# A minibinder against the transcriptional regulator MraZ

The target was the transcriptional regulator MraZ from an Armatimonadota bacterium, possibly a single domain of it. Its binding site spanned strands, helices and loops, mixing aromatic and aliphatic side chains with charged and polar ones.

Target sequence: MFIGEYEHSLDDKGRIVLPIKFRYSLGEKFYITKGLHGCLFIFPEPEWTKFNQSLSEQPVVNLDATRLQRFFSASAFEVTTDSQNRLAIPAVLRKYAKIEDQAVVVGAANRVEVWNPELWEAVNSDISPEEIAASAQALGLSGSNGAPVV

Starting binder, 72 residues: QNDWDPYTPEEQRELLSEFITLIFKELRKAEKKGKLTVKLYYLADQALVAAVFGYGKATLAYIKQMEKLIKQ

All structures and effects on binding were computed, and none has been tested experimentally. Replaced residues always belong to the binder, and their contact partners to the target.

## D45N

In helix 2, D45 lay against target G35, L36 and F41, hydrogen-bonding to H37 and the backbones of L36 and H37. The D45N variant looked like a better binder in the predictions and became the running best. Asparagine kept the L36 backbone bond and packing with L36 and F41, but lost the H37 bonds. A neutral amide was probably cheaper than a carboxylate to bury among hydrophobic neighbors.

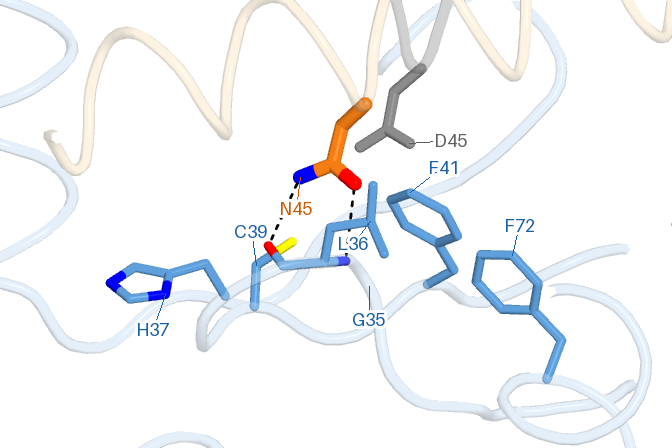
D45N, with the old side chain gray, the new one orange, and target residues including L36, H37 and F41 blue. Only one of the repeated predictions is pictured each time, with dashes for its possible hydrogen bonds; a bond that most other predictions lack is treated as absent in the text.

## R13S, S17K and Y41R

In helix 1, R13 touched target E57 and Q58, and S17 hydrogen-bonded to Q58 and N62; Y41 in helix 2 rested on H37. Against the running best, this variant was predicted to be far worse. It could not be placed reliably on the target, leaving the cause unresolved.

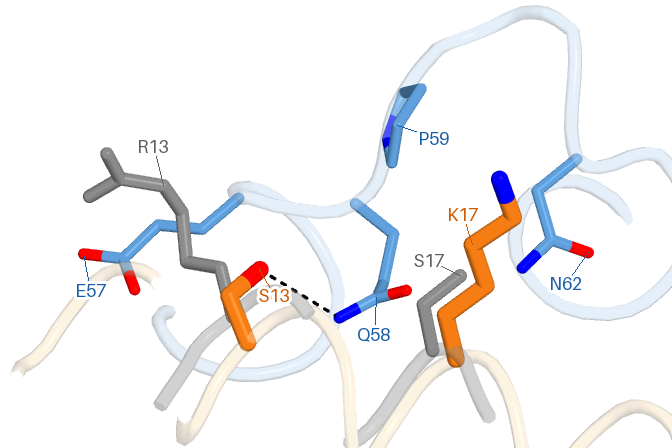
S17K and R13S beside target E57, Q58, P59 and N62.

## R13H, I20M and Q65R

R13 lay against target E57, I20 against Q58, D64 and A65, and Q65 in helix 3 hydrogen-bonded to S128, E130 and E131. Together, the replacements were predicted to weaken binding greatly. Histidine preserved the old contacts, methionine traded D64 for L55, and arginine found no steady partner. Binder S17 also lost its backbone bond to N62. The missing polar contacts may have mattered, but no replacement was isolated.

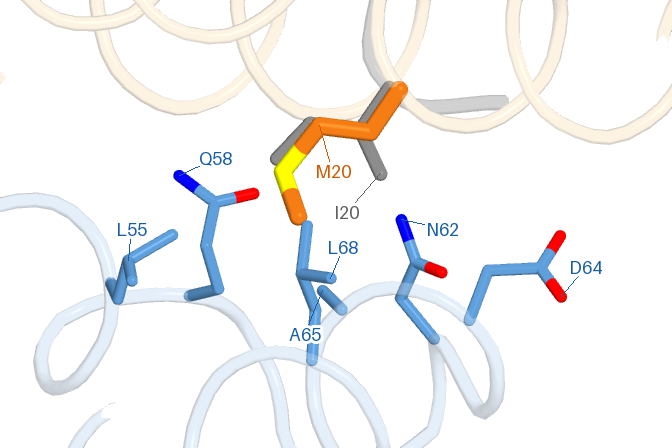
I20M among target L55, Q58, D64 and A65.

## V52M, F53T and Y55M

In helix 2, V52 touched target F51 and F53 nestled among F43, E47, K50 and F51; loop residue Y55 met A138. These replacements left a far weaker predicted binder. M52 added contacts with L55 and S54, but T53 only grazed the target and M55 had no lasting contact. Loss of the F53 ring was a plausible contributor.

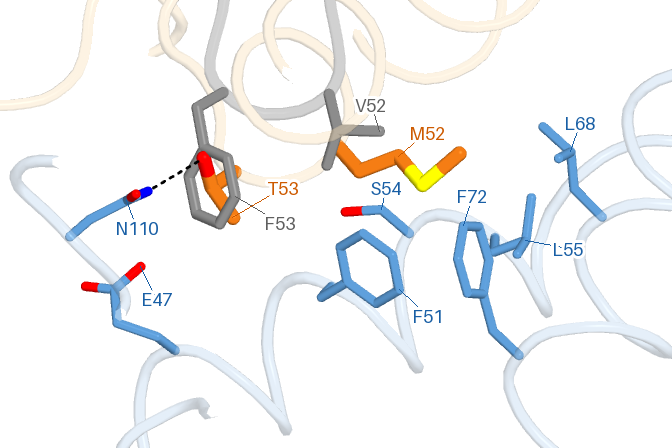
F53T and V52M near target E47, F51, S54 and L55.

## F53Q

Here F53 alone was replaced in its niche beside target F43 and F51. The modeled variant looked like a far worse binder than the running best. Glutamine merely brushed E47, K50 and N110, suggesting that a flexible polar chain could not reproduce the aromatic packing.

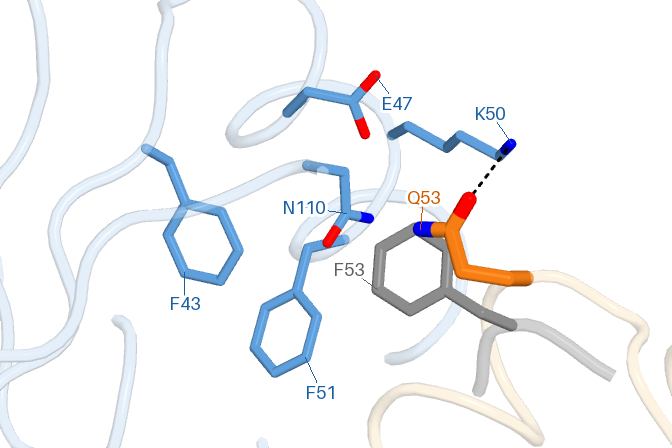
F53Q with target F43, E47, K50 and F51.

## Q1S

The binder's N-terminal Q1 had no steady target contact. Compared with the running best, Q1S was predicted to be about equivalent and was not kept. Serine was equally unengaged, which probably explained the indifference.

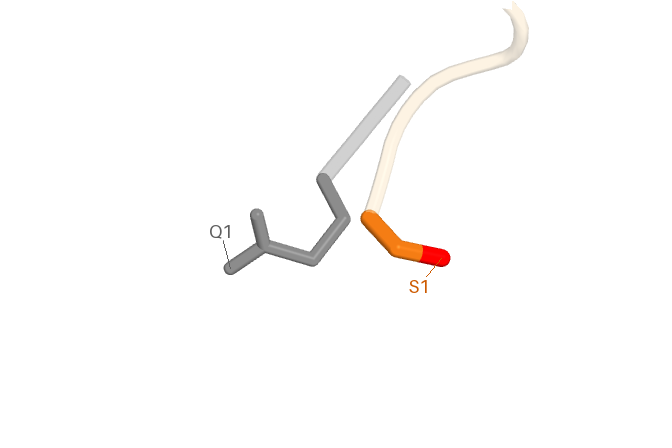
Q1S, with no target residue close enough to draw.

## K39S, N45S and F53A

In helix 2, K39 bonded to the backbones of target V123 and D126 and formed a salt bridge with E131. N45 bonded to the L36 backbone, and F53 occupied its aromatic niche. The replacements weakened predicted binding. The binder shifted: S39 hydrogen-bonded to D126, S45 lost the L36 bond, and A53 scarcely reached the target. Fresh contacts with target W115 and I127 apparently did not repay the combined losses.

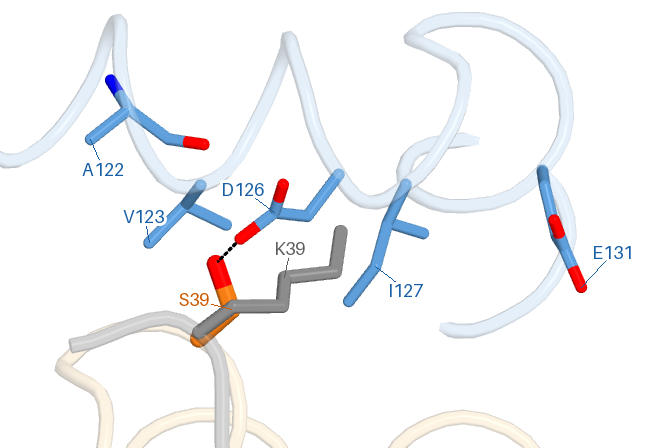
K39S near target V123, D126, I127 and E131.

## A61V

A61 in helix 3 skimmed target A134. Valine left an about equally good binder in the predictions and was not retained. It packed more fully against A134, but this small peripheral contact seemed to add little.

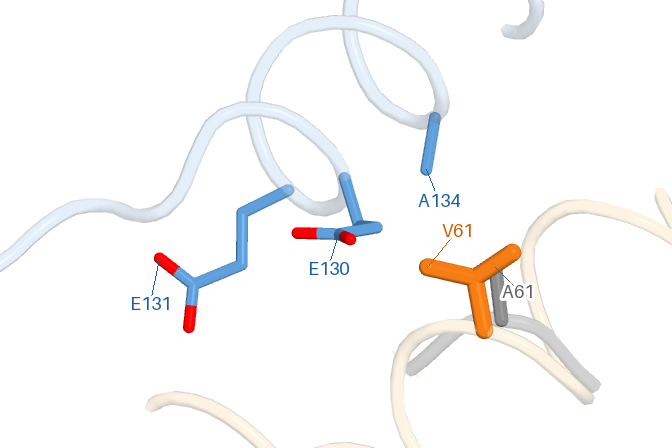
A61V beside target E130, E131 and A134.

## A50S

A50 in helix 2 made no persistent target contact. The modeled A50S variant looked neither better nor worse than the running best and was set aside. Serine just reached A138, probably too lightly to matter.

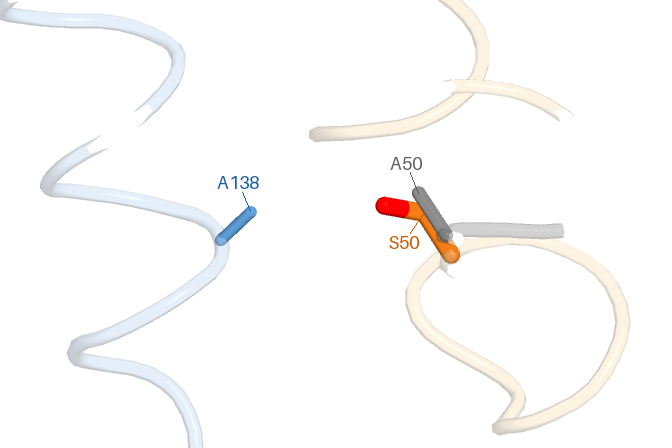
A50S beside target A138.

## F53L

Leucine replaced the F53 ring that lay among target F43, E47, K50 and F51. Relative to the running best, the prediction was far worse. Leucine touched K50, F51 and N110 and gained a backbone hydrogen bond to K50, but lost F43 and E47. Hydrophobicity alone seemed insufficient; the ring's reach and flat shape probably counted.

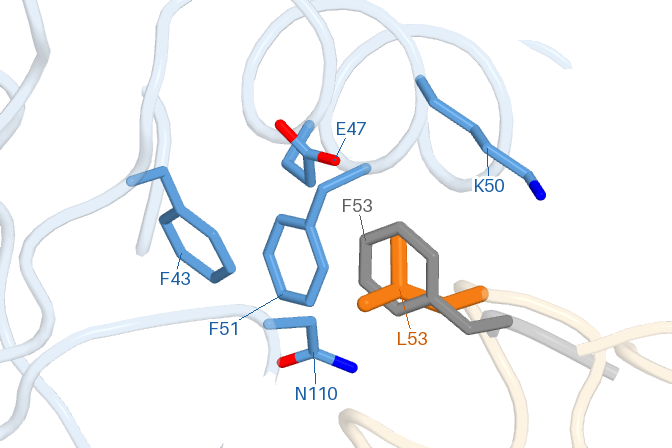
F53L among target F43, E47, K50, F51 and N110.

## Q46Y

Q46 in helix 2 hydrogen-bonded to target R111. Tyrosine here was predicted to weaken binding. It leaned on E113 without the R111 bond, suggesting that these charged residues were better served by an amide than by a bulky ring.

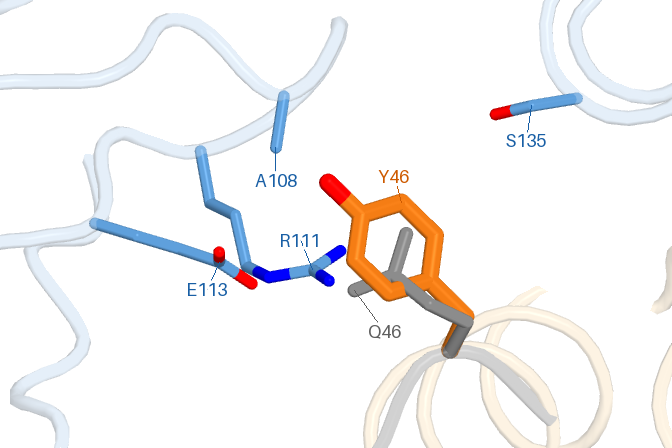
Q46Y near target R111 and E113.

## R13Q, I20Y and V38Q

R13 touched target E57 and Q58, I20 fitted against Q58, D64 and A65, and V38 in helix 2 met H37 and V123. The replacements left a much weaker predicted binder, with no dependable placement on the target. Crowding by tyrosine or added polarity at position 38 could have contributed, but their effects were inseparable.

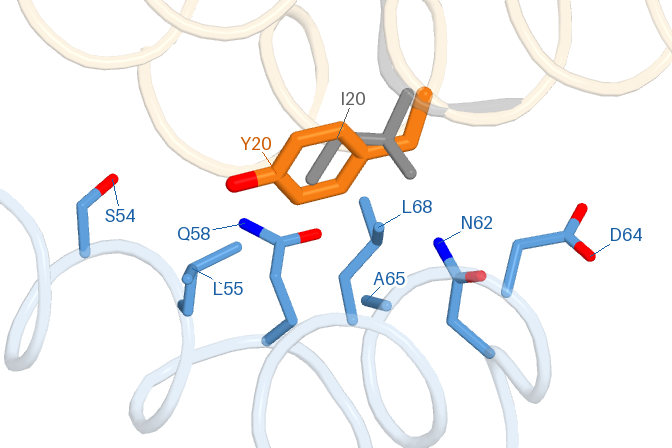
I20Y among target Q58, D64, A65 and L68.

## Y41Q

Y41 rested against target H37. In the predictions, the Y41Q variant looked like a far worse binder than the running best. Glutamine still touched H37 and even hydrogen-bonded to it, while binder N45 lost contact with target F41. The broad ring may have supported local packing in a way the new bond could not.

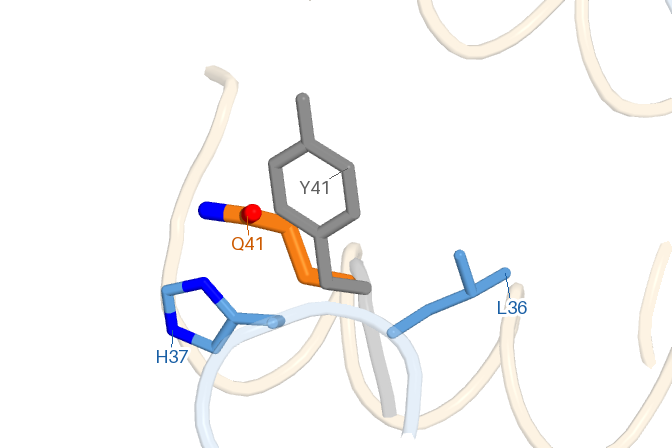
Y41Q beside target L36 and H37.

## S17T

S17 made backbone hydrogen bonds with target Q58 and N62 and a further bond to N62. Set against the running best, S17T was computed to be worse. Threonine bonded only to Q58, so its extra methyl group may have disturbed the close approach to N62.

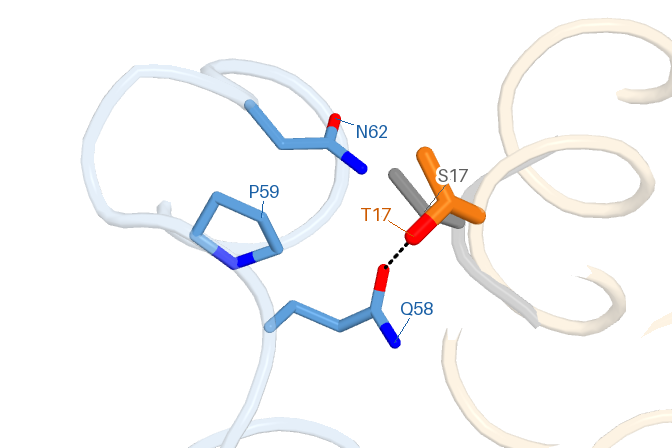
S17T beside target Q58, P59 and N62.

## K39D, N45F and V49F

K39 paired with target E131, N45 sat against L36 and F41, and V49 in helix 2 touched F41 and R111. These replacements were predicted to weaken binding severely, and no credible bound arrangement emerged. Charge reversal near E131 and crowding by the new rings were possible, unseparated causes.

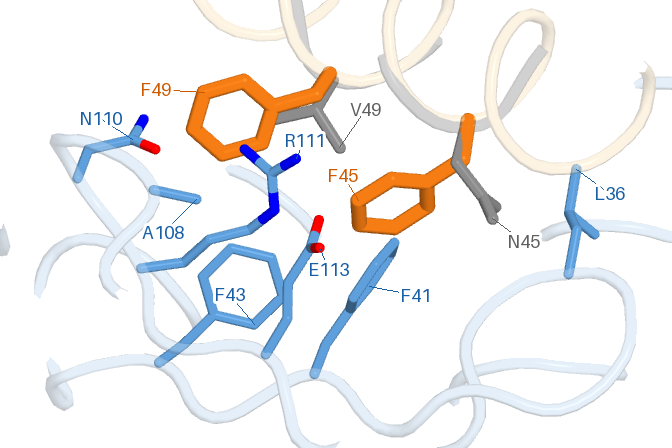
N45F and V49F, laid onto the earlier design's pose, near target L36, F41 and R111.

## V49T

V49, against target F41 and R111, was next replaced alone. Threonine left predicted binding about as good and was not adopted. Similar in shape to valine, it kept both contacts and added a hydrogen bond to R111, whose benefit perhaps only offset stripping water from the hydroxyl.

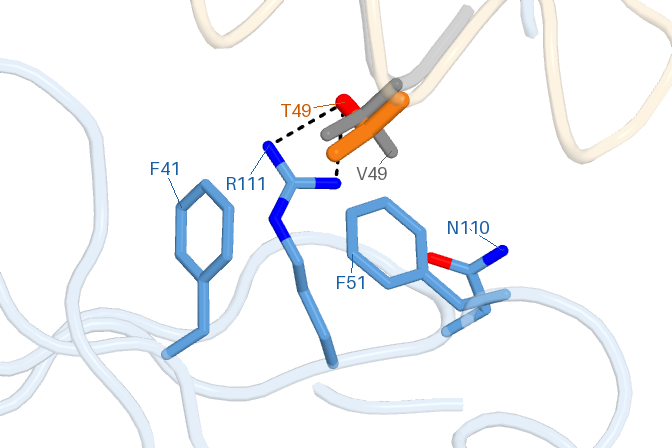
V49T near target F41 and R111.

## D5K, F24M and A58E

Loop residue D5 had no steady partner, F24 in helix 1 lay on target D64 and L68, and A58 in helix 3 grazed A134, Q137 and A138. The modeled variant looked like a better binder and became the running best, with all three replacements carried forward. Methionine kept D64 and L68, while K5 and E58 made no stable target contact. Binder V38 gained target W115, and binder K68 lost its salt bridge to E130. Methionine's flexibility or altered surface charge may have helped, but the contacts did not settle why.

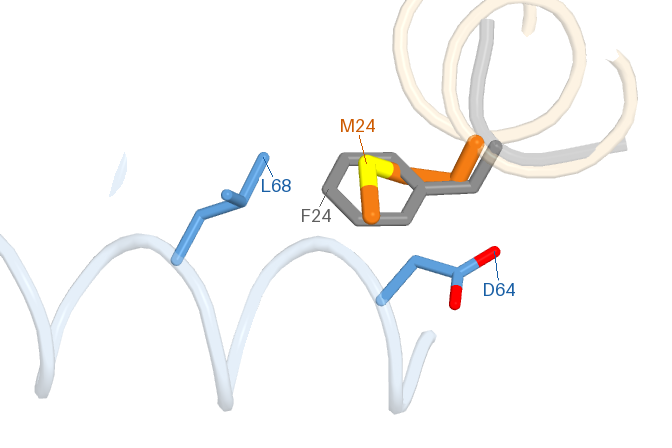
F24M against target D64 and L68.

## K64R

K64 in helix 3 had no regular target partner. Against the new running best, K64R was predicted to be roughly equivalent and was not kept. Arginine preserved the charge and also stayed unengaged, consistent with a position outside the interface.

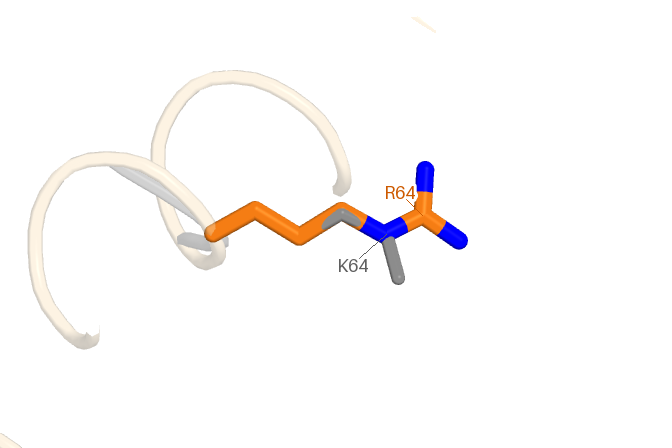
K64R, with the old binder laid onto the new pose and no target residue nearby.

## Q1S, T37S and K68R

Q1 and T37 lay in loops and K68 in helix 3, none steadily touching the target in the running best. Replacing them left an about equally good predicted binder, and none was retained. The new side chains also lacked lasting contacts, so these conservative changes probably had little to act on.

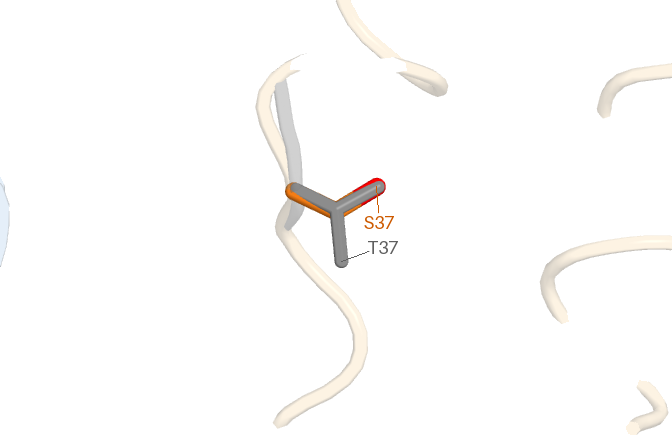
T37S, with the old binder laid onto the new pose and no target residue nearby.

## What MraZ wants from a binder

The overall best design carried D5K, F24M, D45N and A58E. It was predicted to bind far better than the start, with a confidently modeled interface.

Final sequence: QNDWKPYTPEEQRELLSEFITLIMKELRKAEKKGKLTVKLYYLANQALVAAVFGYGKETLAYIKQMEKLIKQ

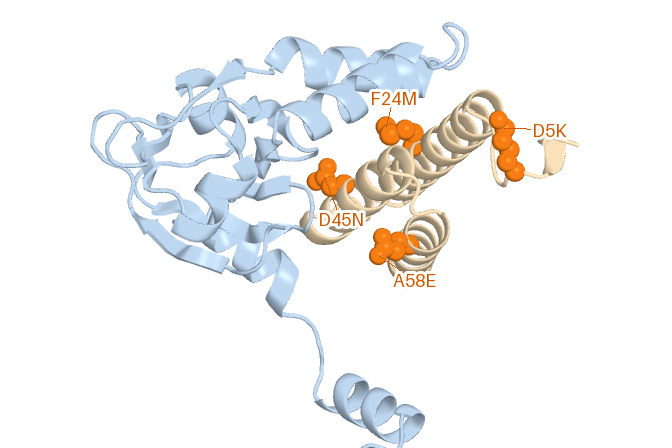
The final complex, with the target pale blue, the binder pale orange, and side chains that differ from the start as orange spheres.

The predictions favored an interface centered on binder helix 2. They preferred phenylalanine at 53 against target F43 and F51, tyrosine at 41 against H37, neutral asparagine at 45 beside L36, and glutamine at 46 toward R111 and E113. Position 49 accepted valine or threonine. Binder V38, Y42, L48 and V52 supplied further hydrophobic packing, though none was varied alone.

In helix 1, the predictions favored a small serine at 17 beside target Q58 and N62. Binder I20 and M24 provided nonpolar packing near target A65 and L68, and binder R28 paired with D64, although methionine's own contribution was never isolated.

The predictions argued against removing the rings at binder positions 41 and 53, placing aspartate at 45, or adding bulk at 17 and 46. Extra hydrogen bonds did not compensate for a lost ring, and modest replacements at or beyond the interface edge mostly left predicted binding unchanged.